# A nanobody against a Rhodospirillales heat-shock protein

The binder covers a patch of this Rhodospirillales heat-shock protein where a helix lies beside strands and loops. Proline, alanine and leucine offer nonpolar surfaces there, among charged side chains and exposed backbone.

Target sequence: MAAGGDEDRDWQRLDKWLWCARVAKTRADCSRLVARGAVRLNRQPVDKPHAKLRPGDVMTLALGGPERGSVRVWRILALAGRRGPAPEARALYEDLTEPPPGAPPPAAP

Starting nanobody: QVQLQESGGGSVQAGGSLKLSCAASGRTFIILVMGWFRQAPGQDREFVATITSTGLASYADSVKGRFTISRDNAKNTGYLQMNSLKPEDTAVYYCAAVSVGYGDPSFNRLYWGQGTQVTVSS

Here is the predicted structure of the unmutated complex.
């Protein structure tokens, strides 16, 4: 099909998007994150790796263990065409959480 | 640092069309994502549309089928064609761009334009 595919949809599988966004190294790890309840979409818990993720969604993502654990709040800016380099992955979302302690400041103008 | 300049806003009657432009300038290597958000008085800023550097577009449900986002990478310019406009589309439209930081590819930055008013009268 010349037209169609992910570019024509308004949604993407949650596990694939997480993998493209480099939340985990493998698609299987991303699926496990979803299945164990690490993700909410628009405040609703999601446990199906194939759940639909749409632009404009707000994701709550619990990462790390108890000592280093953090909750990220991301607005989804774009669906992912591929798992690209880290800068491309970080551009798929707007990070609405507070910066973690010790994070380097943004580059000044 | 990237500067974003919006143009193309204005007033139109319901059912009309407008085309917004957002020109990026400054020291950038790559603009990874370009898009638009909008804000009506008394409301939070709302996602409208984005497009990646590879051309993958994403839209809010409220504008899907009526708005089309595109970009010209050679000109570092994004476009939002807005058709079948409704009074509820009235808002200040802000261009947004995510760029790799100059000299530091481990760091992205989200830039905003100053906004352009779109007013749709019934």
């Amino acid at each position: 099909m010349a037209a169609g595919g992910d570019e024509d949809r308004d949604w993407q599988r949650l596990d694939k998007w997480l993998w493209c966004a480099r939340v985990a190294k493998t698609r299987a790890d991303c699926s496990r994150l979803v299945a164990r309840g690490a993700v909410r979409l628009n405040r609703q818990p999601v446990d199906k790796p194939h759940a639909k993720l749409r632009p404009g969604d707000v994701m709550t993502l619990a990462l790390g263990g108890p000592e280093r654990g953090s909750v990220r709040v991301w607005r989804i800016l774009a669906l992912a065409g591929r798992r690209g380099p880290a800068p491309e992955a970080r551009a798929l979302y707007e990070d609405l959480t507070e910066p973690p302690p010790g994070a380097p400041p943004p580059a000044a103008p | 640092q990237v500067q974003l300049q919006e143009s193309g806003g204005g007033s139109v009657q319901a059912g009309g069309s407008l085309k917004l432009s957002c020109a990026a300038s400054g020291r950038t290597f790559i603009i990874l994502v370009m898009g638009w958000f909008r804000q009506a008085p008394g409301q939070d800023r709302e996602f409208v549309a984005t497009i990646t550097s590879t051309g993958l577009a994403s839209y809010a449900d409220s504008v899907k089928g009526r708005f089309t986002i595109s970009r010209d990478n050679a000109k570092n310019t994004g476009y939002l064609q807005m058709n079948s406009l409704k009074p509820e589309d009235t808002a200040v439209y802000y261009c947004a761009a995510v760029s790799v930081g100059y000299g530091d590819p481990s760091f992205n930055r989200l830039y905003w334009g100053q906004g352009t008013q779109v007013t749709v009268s019934s």

All structures and binding outcomes here are computed predictions, not laboratory measurements. Numbering runs sequentially along each chain rather than by an antibody scheme. Every change is to the nanobody, whose binding loops are CDR1, CDR2 and CDR3.

## CDR2 and CDR3 around the target helix

Q: Is predicted binding preserved, improved or reduced after changing threonine 52 to methionine, leucine 56 to histidine and leucine 110 to tyrosine?

A: Preserved. Met52 packs against target Ala78, Glu88 and Leu92, where threonine made only glancing contact. His56 and Tyr110 hydrogen-bond to target backbone, which leucine side chains cannot do. The pose shifts, however, and the added contacts bring no net gain, so the starting design stays.

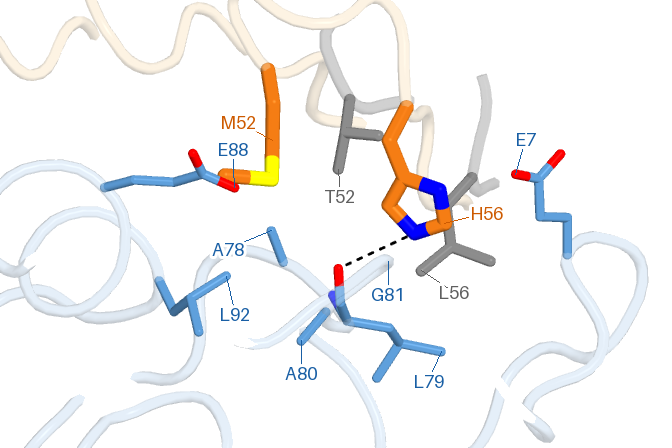
Leucine 56 to histidine and threonine 52 to methionine, with old side chains gray, new ones orange, and target residues including Leu79 and Glu88 blue. Only one of the repeated predictions is pictured each time, with dashes for its possible hydrogen bonds; the discussion ignores those that don't recur across predictions.

Q: Is the candidate with asparagine 108 to valine and arginine 109 to phenylalanine a predicted improvement over the starting design?

A: Yes, a large one, and both changes carry forward. Asn108 hydrogen-bonded to the backbone of target Pro87; valine instead packs against that proline and target Arg90, plausibly suiting their hydrocarbon portions. Neither residue at 109 makes steady contact. Binder Tyr59 also gains a backbone hydrogen bond to target Asp10.

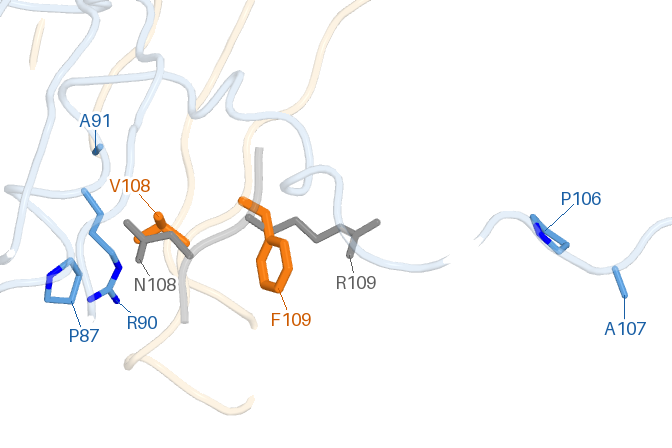
Asparagine 108 to valine and arginine 109 to phenylalanine, with target Pro87 and Arg90.

## Contacts along the target's helix and neighboring loop

Q: Is changing valine 33 to tyrosine, phenylalanine 107 to tryptophan and leucine 110 to phenylalanine expected to favor binding or disfavor it?

A: It strongly disfavors it, and no reliable pose emerges. Val33 sat against target Ala78 and Ala91, and Leu110 against target Glu94. Larger rings may not fit there.

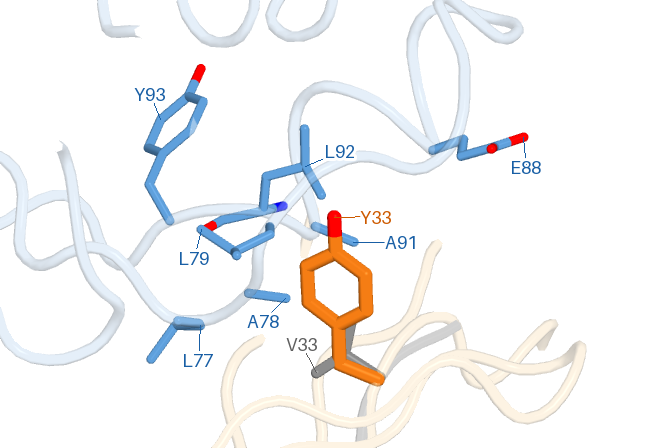
Valine 33 to tyrosine, overlaid on the earlier pose, with target Ala78 and Ala91.

Q: Is modelled binding preserved, improved or reduced following leucine 56 to asparagine and serine 58 to valine?

A: Greatly reduced, with the binder's placement uncertain. Leu56 packed against target Glu7, Leu79 and Ala80, a contact that polar asparagine may serve poorly. Ser58 only brushed the target.

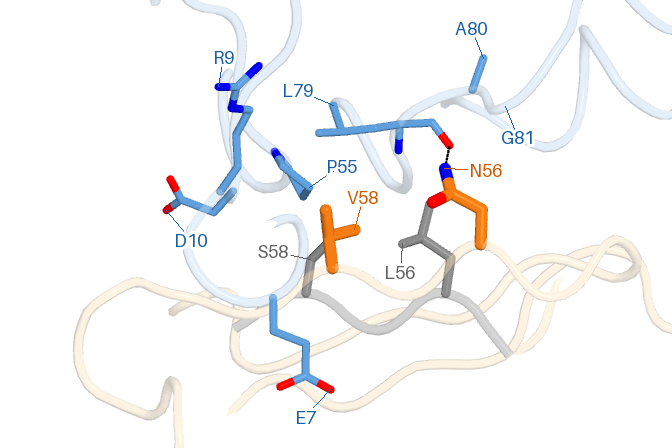
Serine 58 to valine and leucine 56 to asparagine, with target Pro55 and Leu79.

Q: Do leucine 32 to isoleucine, threonine 50 to isoleucine and phenylalanine 107 to valine improve predicted binding over the best design so far?

A: No, they are a long step backward, leaving no dependable pose. Thr50 hydrogen-bonded to the backbone of target Leu77, and isoleucine lacks the necessary hydroxyl. That is one possible cause among the three changes.

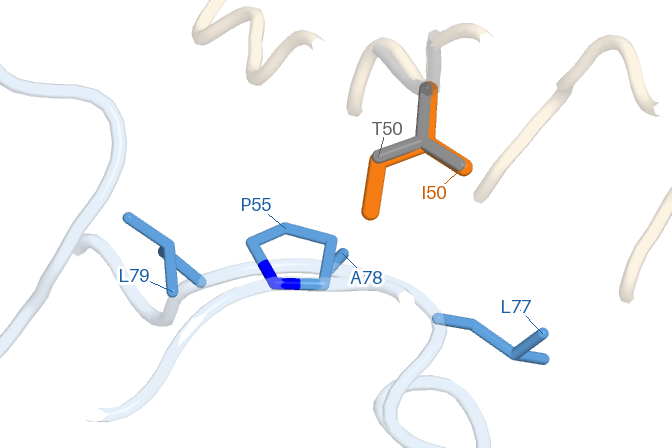
Threonine 50 to isoleucine, overlaid on the earlier pose, with target Leu77.

Q: Do leucine 56 to tyrosine and phenylalanine 107 to tyrosine favor or disfavor computed binding?

A: They disfavor it. Tyr56 keeps target Leu79 and Ala80 and trades Glu7 for Gly81, while position 107 still only grazes target Arg90. Binder Phe37 loses its packing and Tyr59 its hydrogen bond, which may outweigh a new salt bridge from binder Lys64 to target Asp8.

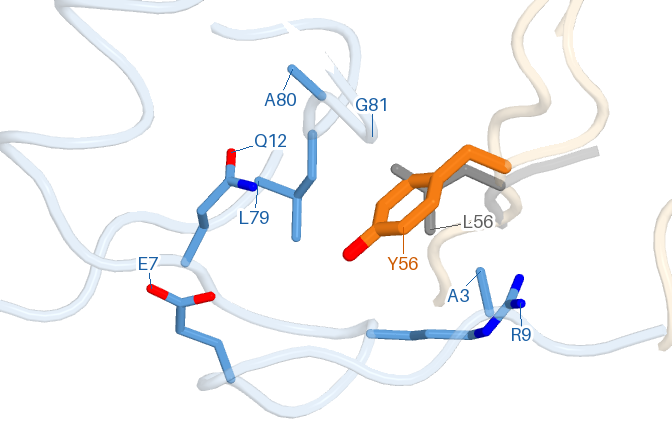
Leucine 56 to tyrosine, with target Leu79, Ala80 and Gly81.

Q: Is predicted binding preserved, improved or reduced following leucine 56 to isoleucine and valine 108 to leucine?

A: Sharply reduced, without a trustworthy pose. Val108 lay against target Pro87 and Arg90, where the longer leucine may crowd the helix, though this candidate cannot separate the two changes.

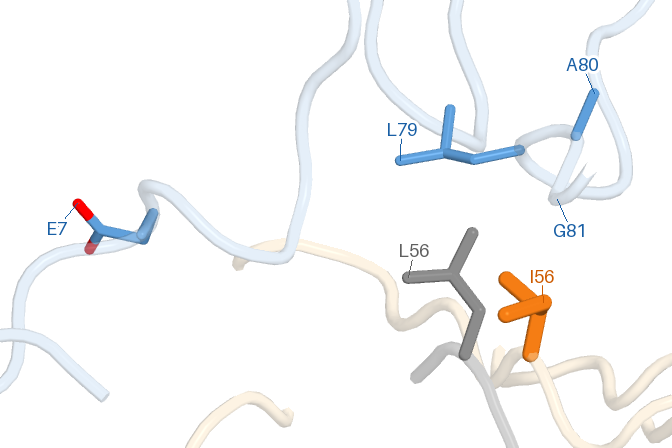
Leucine 56 to isoleucine, with target Leu79 and Ala80.

Q: Is the candidate with leucine 32 to phenylalanine, leucine 56 to tryptophan and serine 58 to aspartate a predicted improvement?

A: No, it is far worse and cannot be placed reliably. Bulky rings replace leucines that packed against the target's helix and loop, and aspartate may be repelled by target Asp10.

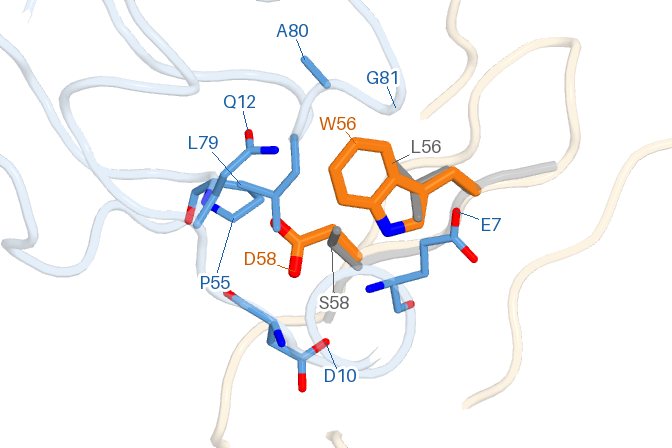
Leucine 56 to tryptophan and serine 58 to aspartate, overlaid on the earlier pose, with target Asp10 and Leu79.

Q: Do leucine 56 to alanine and serine 58 to threonine favor or disfavor modelled binding?

A: They strongly disfavor it. Alanine, probably too short, loses leucine's contacts. Thr58 packs against target Asp10, Pro55 and Leu79, which serine only skimmed, but binder Phe37, Phe47 and Tyr59 each lose a contact.

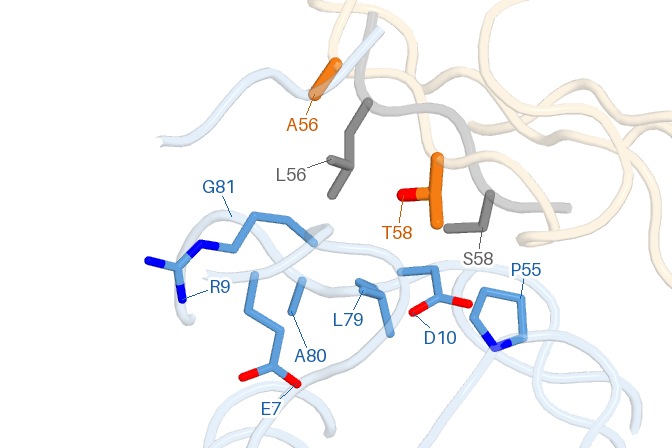
Serine 58 to threonine and leucine 56 to alanine, with target Asp10, Pro55 and Leu79.

Q: Is computed binding preserved, improved or reduced following valine 33 to phenylalanine and leucine 56 to alanine?

A: Greatly reduced, and the pose is unresolved. A ring may overfill valine's place beside target Ala78 and Ala91, while alanine probably gives up packing against target Leu79 again.

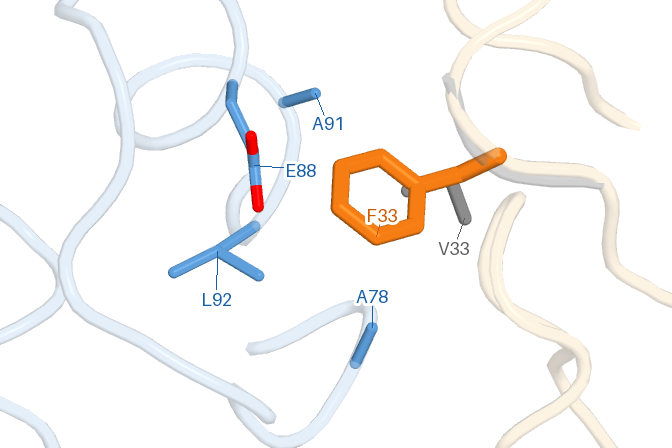
Valine 33 to phenylalanine, overlaid on the earlier pose, with target Ala78 and Ala91.

Q: Is the candidate with valine 98 to isoleucine and leucine 110 to isoleucine expected to bind better than the best design so far?

A: No, much worse, with no convincing pose. Val98 rested on target Ala91 and Leu110 on target Glu94. Both positions stay nonpolar, which suggests that shape matters at one or both.

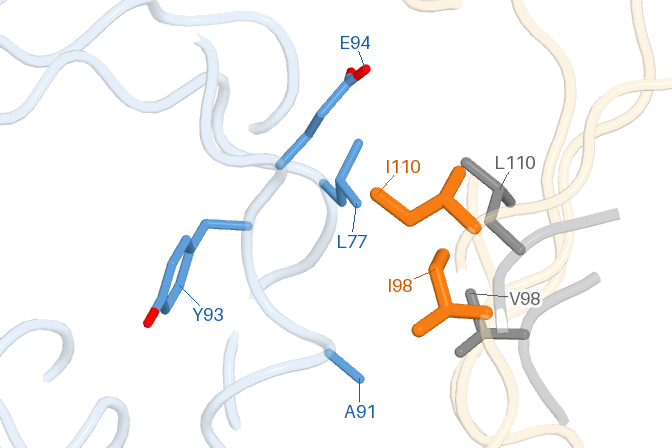
Valine 98 to isoleucine and leucine 110 to isoleucine, with target Ala91 and Glu94.

Q: Do leucine 32 to phenylalanine, valine 33 to isoleucine and threonine 50 to isoleucine favor or disfavor predicted binding?

A: They disfavor it heavily, leaving the pose in doubt. Two side chains that met target Ala91 grow, and the hydroxyl that bonded to target Leu77 disappears. Either effect could be responsible.

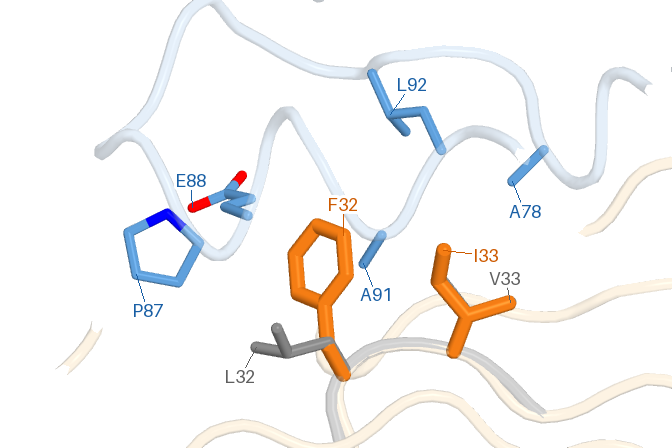
Leucine 32 to phenylalanine and valine 33 to isoleucine, overlaid on the earlier pose, with target Pro87 and Ala91.

Q: Is modelled binding preserved, improved or reduced following valine 33 to isoleucine and serine 58 to asparagine?

A: Much reduced, with no settled placement. Both side chains grow only modestly, so room may be scarce where Val33 met target Ala91 or where Ser58 approached target Pro55.

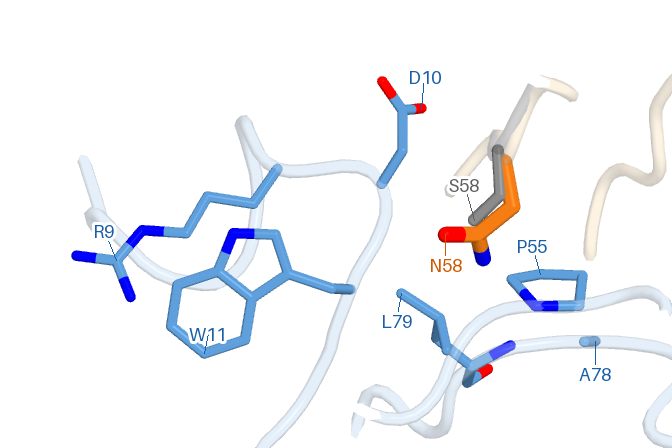
Serine 58 to asparagine, overlaid on the earlier pose, with target Asp10 and Pro55.

Q: Is the candidate with leucine 32 to threonine, leucine 56 to phenylalanine and tyrosine 59 to arginine a predicted improvement?

A: No, it is a step backward. Thr32 loses target Pro87, Phe56 adds target Asp6 and Gly81, and Arg59 swaps the backbone bond to target Asp10 for a salt bridge with target Asp8. The pose shifts and binder Ser106 and Val108 lose helix contacts, perhaps outweighing the gains.

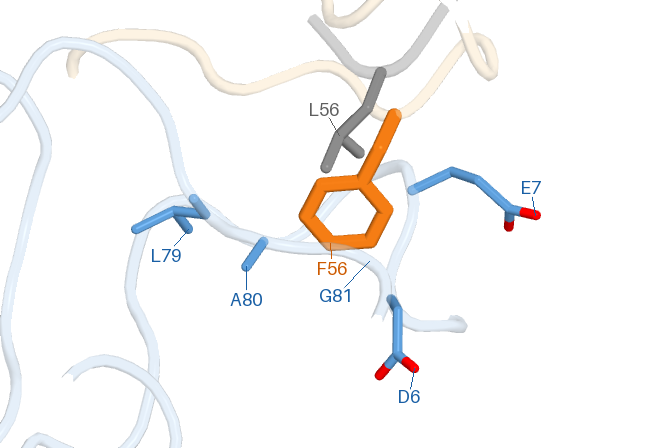
Leucine 56 to phenylalanine, with target Asp6, Leu79 and Gly81.

## The interface rim and adjoining positions

Q: Do valine 100 to glutamine and glycine 103 to aspartate favor or disfavor computed binding?

A: They favor it, and both carry forward. Val100 had no steady contact, whereas the longer glutamine reaches target Pro87. Position 103 still makes no steady contact, though aspartate could help by restricting the loop's flexibility.

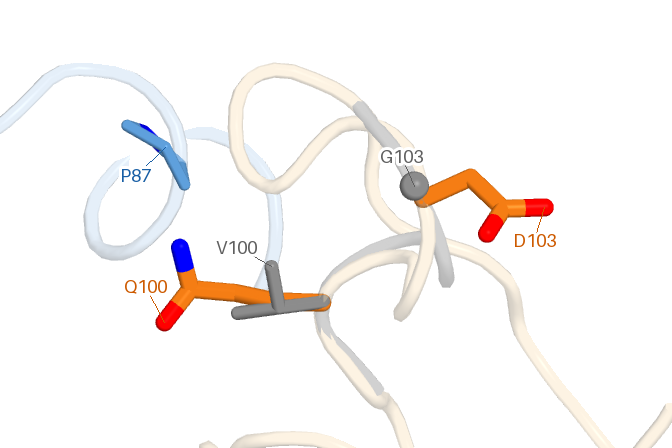
Valine 100 to glutamine and glycine 103 to aspartate, with target Pro87.

Q: Is predicted binding preserved, improved or reduced following threonine 54 to aspartate, leucine 56 to isoleucine and alanine 57 to isoleucine?

A: Improved, and all three are kept. Ile56 retains target Leu79 and exchanges Ala80 for Gly81. Ile57, like alanine, hardly reaches target Asp10, and Asp54 brings a like charge near target Glu88, so the contacts do not explain the gain. Ile56's presence here suggests that Leu108 was the earlier liability when the two were paired.

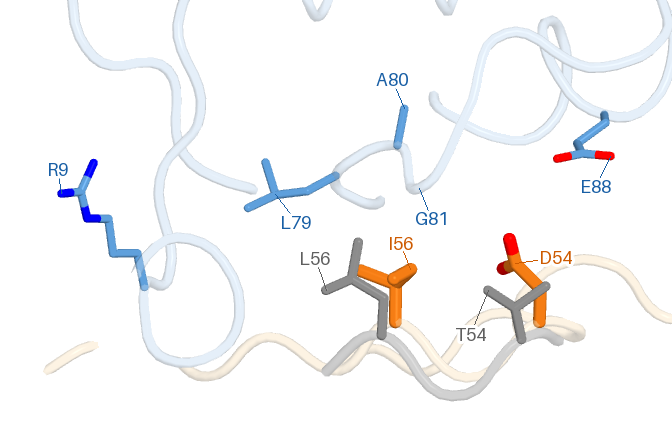
Leucine 56 to isoleucine and threonine 54 to aspartate, with target Leu79, Gly81 and Glu88.

Q: Do serine 99 to threonine and phenylalanine 107 to isoleucine improve modelled binding over the best design so far?

A: No, the candidate is on par and is not kept. Position 99 has no steady contact either way, and Phe107 only brushed target Arg90. Binder Ser106 loses its hydrogen bond to that arginine, while binder Lys64 gains contact with target Asp8.

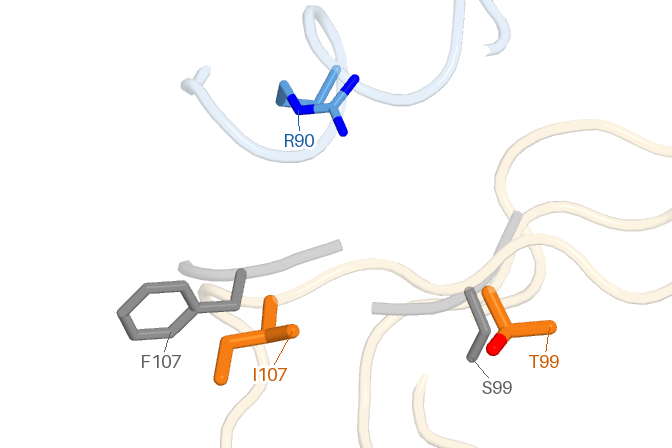
Phenylalanine 107 to isoleucine and serine 99 to threonine, with target Arg90.

Q: Do isoleucine 56 to phenylalanine, valine 98 to leucine and phenylalanine 107 to glycine favor or disfavor predicted binding?

A: They strongly disfavor it, and no credible pose remains. Larger side chains may disturb the packing of Ile56 on target Leu79 and Val98 on target Ala91, and glycine may loosen CDR3.

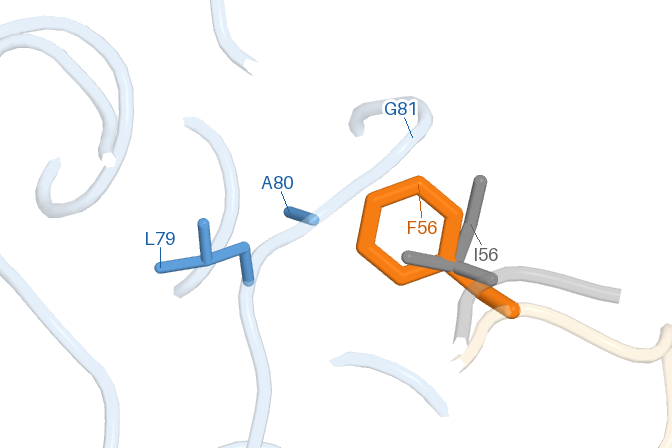
Isoleucine 56 to phenylalanine, with target Leu79, Ala80 and Gly81.

Q: Is computed binding preserved, improved or reduced following threonine 28 to asparagine and phenylalanine 109 to arginine?

A: Preserved, and neither change is kept. Neither position contacts the target steadily, before or after. Restoring Arg109 at no evident cost suggests that Val108 supplied most of the earlier large gain.

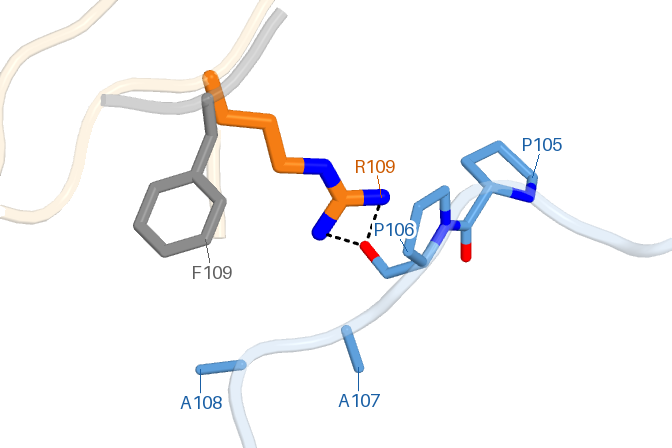
Phenylalanine 109 to arginine, with target Pro106 and Ala107.

## The whole interface

The best design overall carries Asp54, Ile56, Ile57, Gln100, Asp103, Val108 and Phe109. It is predicted to bind far better than the start, with a confidently modelled interface.

Final nanobody: QVQLQESGGGSVQAGGSLKLSCAASGRTFIILVMGWFRQAPGQDREFVATITSDGIISYADSVKGRFTISRDNAKNTGYLQMNSLKPEDTAVYYCAAVSQGYDDPSFVFLYWGQGTQVTVSS

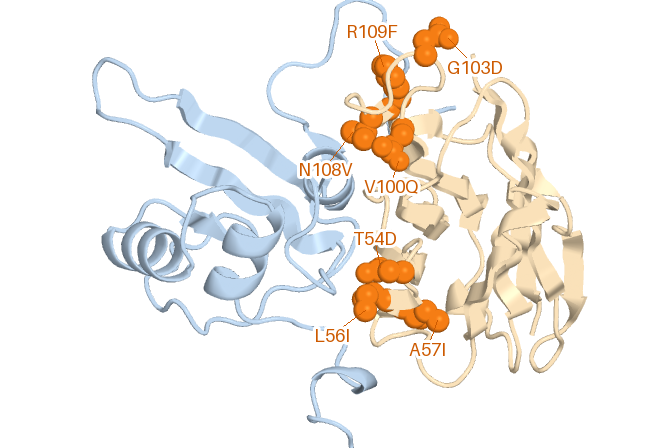
The final complex, with the target pale blue, the binder pale orange, and side chains that differ from the start as orange spheres.

The predictions favor compact nonpolar side chains against the target helix: binder Leu32, Val33 and Val98 around target Ala91, and valine at 108 against target Pro87 and Arg90. Glutamine at 100 extends that coverage. On the neighboring loop, they favor leucine or isoleucine at binder position 56 against target Leu79, and threonine at 50 bonding to the backbone of target Leu77. Binder Phe37, Phe47 and Leu110 add packing, a small serine suits position 58, and Tyr59 and Lys64 engage target Asp10.

The predictions argue against enlarging binder positions 33, 58, 98 or 108, replacing Leu32 or Thr50, or putting alanine, asparagine or a large aromatic at 56. These changes all come in combinations, so each warning is an inference. Extra contacts in one place are a poor guide when established ones are lost elsewhere.